The starting design was an 88-residue minibinder that laid two helices against its target, a DUF4242 domain-containing protein. Every structure and binding outcome described here was computed, and none was measured in an experiment.

Target sequence: MPKYLIERKMPGAGQLSGDDLRSASQNSNGVLARMQQNGTNVQWVESYVTDDAIHCIYLAPNEEAVHEHARTAGLPADSVRQVRATISPMTAEP

Starting binder: GKSPAEVRRMAEGALKVVRMFRDLYRRGKKDEETDRSILEALSHRVLELPLSEESRRRFERAWKRVRGDPERAYDLFERTLEAVIAAN

Co-folded model of the target and the binder:
Amino acid sequence: MPKYLIERKMPGAGQLSGDDLRSASQNSNGVLARMQQNGTNVQWVESYVTDDAIHCIYLAPNEEAVHEHARTAGLPADSVRQVRATISPMTAEP
Amino acid sequence: GKSPAEVRRMAEGALKVVRMFRDLYRRGKKDEETDRSILEALSHRVLELPLSEESRRRFERAWKRVRGDPERAYDLFERTLEAVIAAN
Repeated sequence: MPKYLIERKMPGAGQLSGDDLRSASQNSNGVLARMQQNGTNVQWVESYVTDDAIHCIYLAPNEEAVHEHARTAGLPADSVRQVRATISPMTAEP
Repeated sequence: GKSPAEVRRMAEGALKVVRMFRDLYRRGKKDEETDRSILEALSHRVLELPLSEESRRRFERAWKRVRGDPERAYDLFERTLEAVIAAN
């Protein structure tokens, strides 16, 4: 399944409390569950919260499904880019 | 059709998200383009609720009037969601 990197500009995101992050995660999971029940398989892998943005990794059938999730969840999606490769220190191993 | 309990849950979840963004807006450095982008996203979240045709049109008219004023836009979003919760 294609993988997408999503940037969500959210000034002050790095100062969100654990309760805020929990609530945002619950909202996203609720939207994902409804989309999956309706036949759109979008899976949240993980997200990285920085000072002024959240950077999300999703698996989705296409870019439109990523935008549908964002609209339904009420989240910005300032950039949506398909991941072509994932690399790590292990990629250097023979 | 969604059940009243499910509609209530959707609206409650949306309200938490709206309040989180409002808190960020109030605490953060204001940036017109970013603030507008967030408000546009939140308006879509509200419109995903199963609103009556009349409520939807009322929201859309009000949103058009307040989209340039973040505090009034957040007021509109919260009031709309609170009304859905109260009705379900």

On the binder's first helix, Val17 rested on target Asn27, while Met20, Phe21 and Leu24 covered a largely nonpolar patch that included target Met10, Leu16, Leu75 and Pro76. The second helix ran from Thr34, beside target Lys9 and Pro11, through Ala41 on target Leu75, to His44, Arg45 and Glu48 along target residues 71 to 74. Each variant was built on the incumbent, meaning the best design up to that point, and compared with it.

Glu48Asn, in the second helix, left predicted binding essentially unchanged. Both side chains leaned on target Thr72, so neither the negative charge nor the extra length of glutamate seemed necessary for that contact. The starting design remained the incumbent.

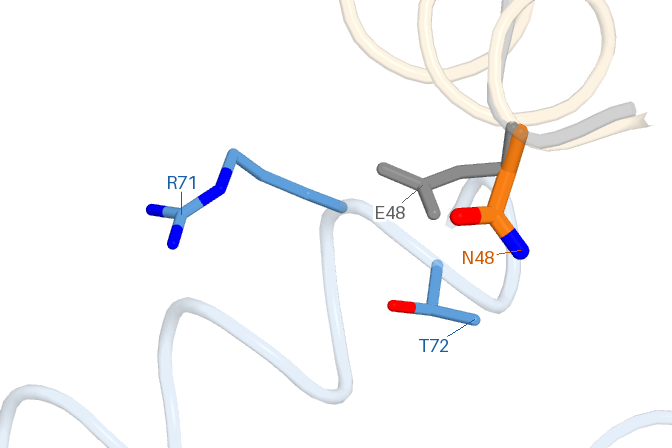
Glu48Asn is shown beside target Arg71 and Thr72, with the old side chain in gray, the new one in orange and the target's residues in blue. Dashes in these pictures mark polar contacts in a single prediction; the discussion ignores those that don't recur across predictions.

Gly13Asp, in the first helix, gave a better predicted binder and was carried forward. Glycine had only grazed target Asn27, and aspartate made similarly faint contact with target Gln26 and Asn27. Elsewhere, binder Met10 settled against target Arg34. That contact may have helped, as may replacing a flexible glycine within a helix, but the aspartate's own contacts explained little.

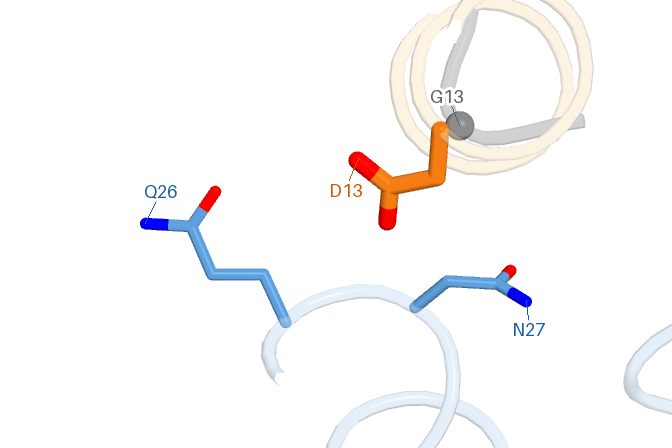
Gly13Asp is shown with target Gln26 and Asn27.

The combination of Phe21Met, Thr34Gln and Ala41Gln was computed to be strongly unfavorable and was dropped. In the incumbent, Phe21 had sat among target Met10, Leu75 and Pro76, Thr34 on target Pro11, and Ala41 against target Gly74 and Leu75. The variant could not be placed reliably on the target. Losing the aromatic ring or crowding the alanine's site could have been responsible, but the mutations could not be judged separately.

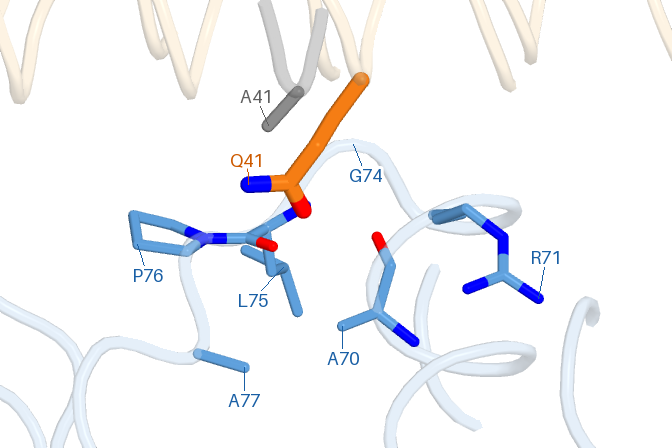
Ala41Gln is shown among target Ala70, Arg71, Gly74, Leu75, Pro76 and Ala77.

With Arg45Gln, in the second helix, the design became a better predicted binder and the new incumbent. Arginine had hydrogen-bonded to target Asn27, but it also held a positive charge near target Arg34. Glutamine kept the Asn27 bond, hydrogen-bonded to the backbone of target Ala73, and made a main-chain hydrogen bond with target Arg71. Binder Leu42 also came to rest on target Gly74. The likely benefit was relief from charge repulsion with no sacrifice of hydrogen bonding.

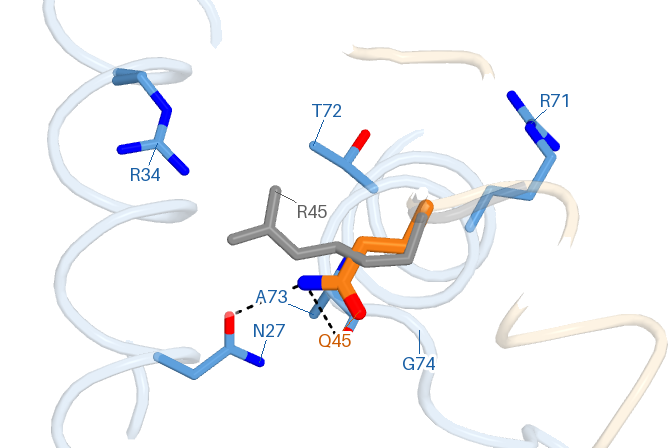
Arg45Gln is shown with target Asn27, Arg34 and the stretch from Arg71 to Gly74.

A variant carrying Lys16Asn, Val17Phe and Leu47Ala was a much poorer predicted binder and was not kept. Asn16 hardly reached target Ser23, where lysine had made firm contact. Phe17 spread beyond target Asn27 onto Ala24, Gly74 and Leu75, while binder Phe21 lost its hold on that same Leu75. Position 47 had no lasting target contact in either form. The new ring may have displaced Phe21, although the other mutations could have contributed.

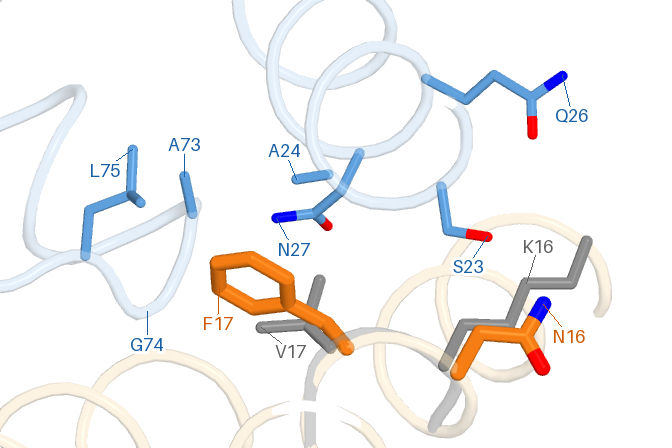
Val17Phe and Lys16Asn are shown near target Ser23, Ala24, Asn27, Gly74 and Leu75.

Phe21Met, Thr34Trp and Ala41Lys together were computed to be highly unfavorable, so the incumbent stood. No dependable bound arrangement emerged, leaving no new contacts to inspect. The variant removed the ring that had met target Met10, Leu75 and Pro76, added bulk where threonine had met target Lys9 and Pro11, and put a long charged chain where alanine had met target Gly74 and Leu75. Any of these might have spoiled the fit.

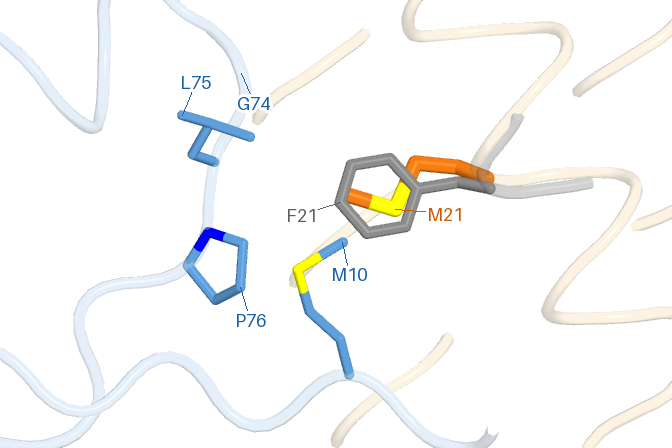
Phe21Met is shown among target Met10, Gly74, Leu75 and Pro76.

Combining Met10Ile, Lys16His and Gln45Leu produced a far poorer predicted binder, which was set aside. Binder Ile10 still touched target Arg34, and His16 still touched target Ser23. Leu45 stayed against target Ala73 and Gly74 but lost the hydrogen bonds to target Asn27, Arg71 and Ala73. A leucine side chain has no donor or acceptor, which made it the leading suspect, though it was not tested alone.

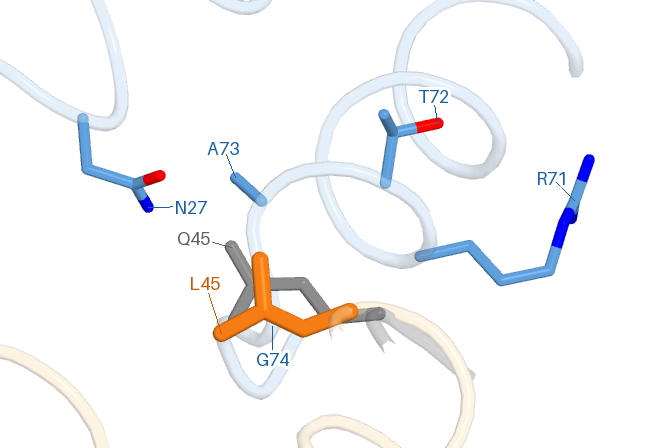
Gln45Leu is shown beside target Asn27 and Arg71 through Gly74.

Arg27Met, Ile38Leu and Leu42Val were computed to be roughly neutral as a group and were not adopted. Met27 made firmer contact with target Gln15 and Leu16, as did Leu38 with target Pro76, while Val42 drew back from target Gly74. Among other shifts, binder Lys16 gained a hydrogen bond to target Gln26, but binder Asp23 approached the like-charged target Asp20, and binder His44 and Gln45 lost interactions with target Arg71. Gains and losses may have cancelled.

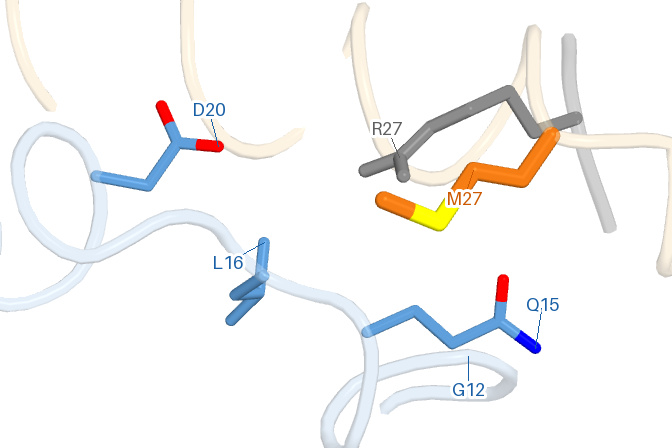
Arg27Met is shown with target Gly12, Gln15, Leu16 and Asp20.

Ile38Tyr, in the second helix, made a much poorer predicted binder and was discarded. Isoleucine had only brushed target Lys9, Pro11 and Pro76, yet with tyrosine the complex could no longer be modelled with confidence. Light contact need not mean spare room, and the large ring probably did not fit between the helix and the target.

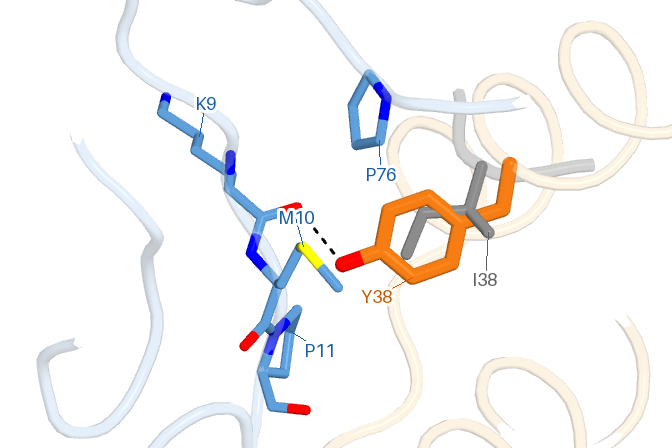
Ile38Tyr is shown near target Lys9, Met10, Pro11 and Pro76.

Gln45Lys was computed to be strongly unfavorable, and glutamine stayed. Lysine retained the hydrogen bond to target Asn27, but exchanged the backbone bonds with target Arg71 and Ala73 for one to Thr72, and returned a positive charge to the neighborhood of target Arg34. Binder Met10, Asp13 and Leu42 lost contacts too. Taken with the arginine and leucine results, this suggested that the site preferred a side chain both uncharged and able to hydrogen-bond.

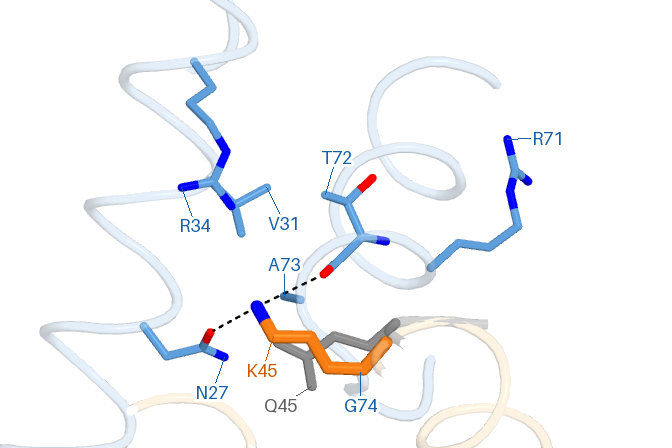
Gln45Lys is shown with target Asn27, Val31, Arg34 and Arg71 through Gly74.

Thr34Ala, in the second helix, yielded a better predicted binder that took over as the incumbent. Alanine kept the contact with target Pro11 and gave up the one with target Lys9. Binder Ser37 gained a hydrogen bond to target Asp78, while Phe21 slipped off target Pro76. The smaller residue may have let the helix seat more comfortably, and alanine generally suits a helix better than beta-branched threonine does.

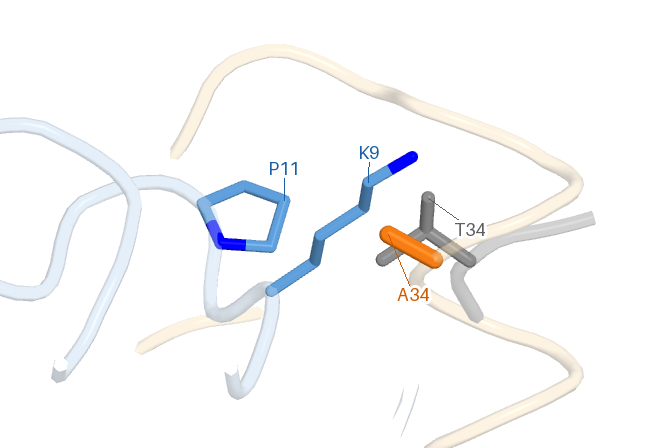
Thr34Ala is shown next to target Lys9 and Pro11.

Introducing Val17Trp, Leu24Gly and Asp31Trp gave a far poorer predicted binder, and none of them was retained. Val17 had lain on target Asn27 and Leu24 on target Gly12 and Leu16, while the loop residue Asp31 had skimmed target Pro11. The variant had no trustworthy placement on the target. Bulky tryptophans and the loss of leucine's nonpolar surface were all plausible causes.

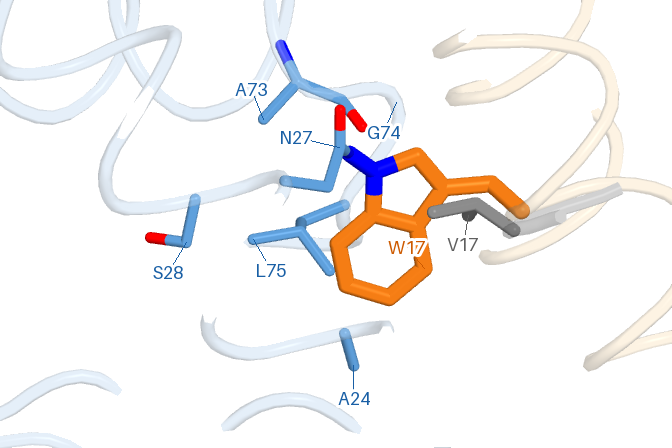
Val17Trp is shown among target Ala24, Asn27, Ser28 and Ala73 through Leu75.

Leu24Gln, in the first helix, was computed to be unfavorable, so leucine was kept. Glutamine still lay against target Gly12 and Leu16 and even added a hydrogen bond to the Gly12 backbone. Presumably that bond did not repay the cost of taking an amide out of water and setting it against a hydrophobic side chain.

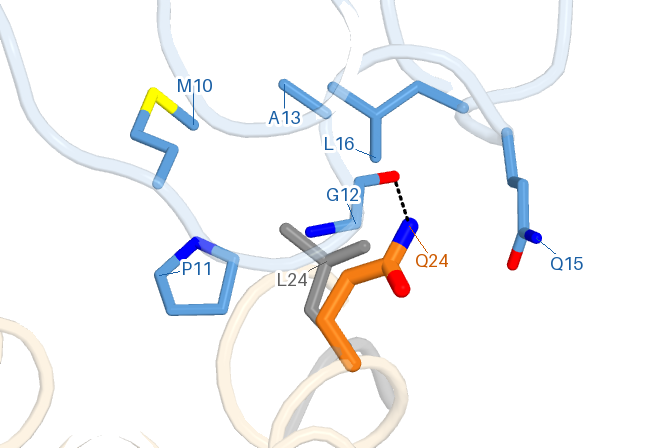
Leu24Gln is shown with target Met10 through Ala13, Gln15 and Leu16.

Lys2Leu, Lys29Pro and Glu48Ser together made a better predicted binder, and all were carried forward. Position 2, in a loop, remained only loosely in touch with target Arg34, and Ser48 kept the contact with target Thr72. The clearest change was in the loop between the helices, where Lys29's salt bridge to target Asp52 gave way to Pro29 resting on target Pro11. Binder Ser37 also lost its bond to target Asp78. Proline may have stiffened the loop while adding nonpolar contact, but the gain could be assigned only to the group.

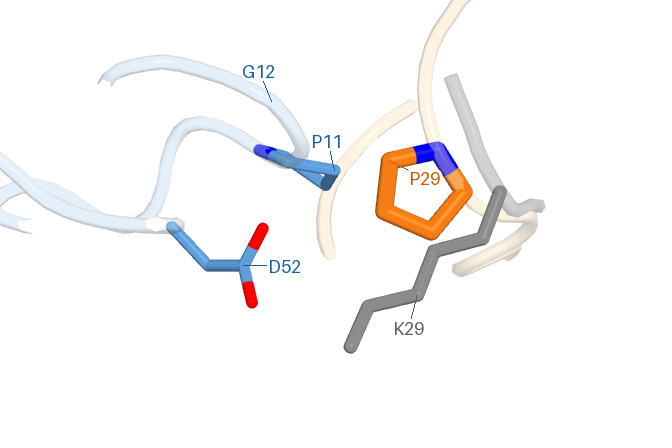
Lys29Pro is shown near target Pro11, Gly12 and Asp52.

On its own, binder Met10Ile was neither a better nor a poorer predicted binder to any clear degree, and methionine stayed. Either residue lay against target Arg34 from the first helix. Although the background had changed, this suggested that the earlier loss with Met10Ile, Lys16His and Gln45Leu came mainly from one or both of the latter mutations.

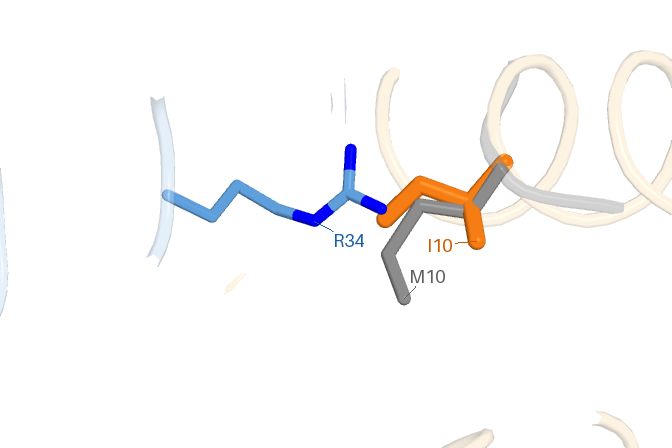
Met10Ile is shown beside target Arg34.

Met20Glu, in the first helix, was computed to be very unfavorable and was rejected. Methionine had stretched across target Leu16, Asp20 and Ala24. Glutamate touched only Asp20, bringing negative charges together, and binder Phe21 lost contact with target Leu75. Repulsion and lost hydrophobic contact probably acted together.

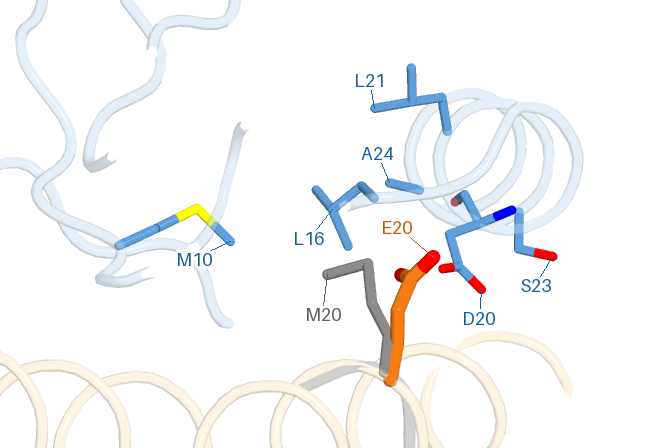
Met20Glu is shown among target Met10, Leu16, Asp20, Leu21, Ser23 and Ala24.

The best design overall carried Lys2Leu, Gly13Asp, Lys29Pro, Thr34Ala, Arg45Gln and Glu48Ser. It was a far better predicted binder than the start, and its interface was modelled with confidence.

Final binder: GLSPAEVRRMAEDALKVVRMFRDLYRRGPKDEEADRSILEALSHQVLSLPLSEESRRRFERAWKRVRGDPERAYDLFERTLEAVIAAN

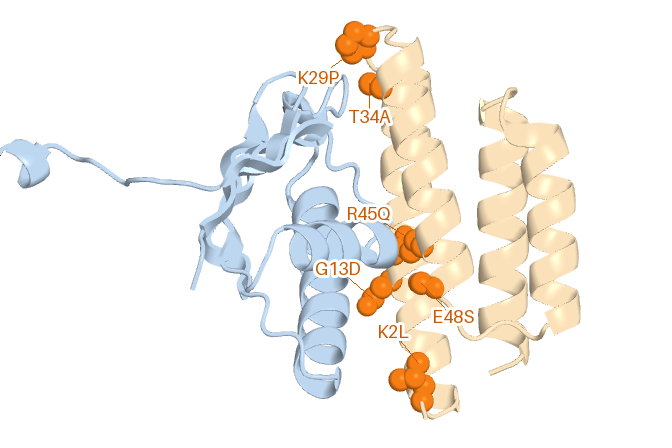
The whole final complex is shown with the target in pale blue, the binder in pale orange and the side chains that differ from the start as orange spheres.

For this target, the predictions favored a hydrophobic face on the binder's first helix, with Met20, Phe21 and Leu24 covering target Met10, Leu16 and Leu75. Beside it, the best design had compact Val17 and Asp13 on target Asn27, while either methionine or isoleucine served against target Arg34. On the second helix, they favored neutral, hydrogen-bonding Gln45 between target Asn27 and the backbone around Ala73, and small Ala34 against target Pro11. Ala41 on target Gly74 to Pro76 and Pro29 on target Pro11 also belonged to the best interface, although they, like Val17 and Phe21, were varied only in combinations. Binder position 48 appeared tolerant of different polar residues.

The predictions argued against a positive charge at binder position 45 near target Arg34, a negative charge at position 20 near target Asp20, a polar replacement for Leu24, and a large aromatic ring at position 38. With less certainty, since the evidence came from combined mutations, they also disfavored a nonpolar residue at binder position 45 and bulky side chains at 17, 34 and 41.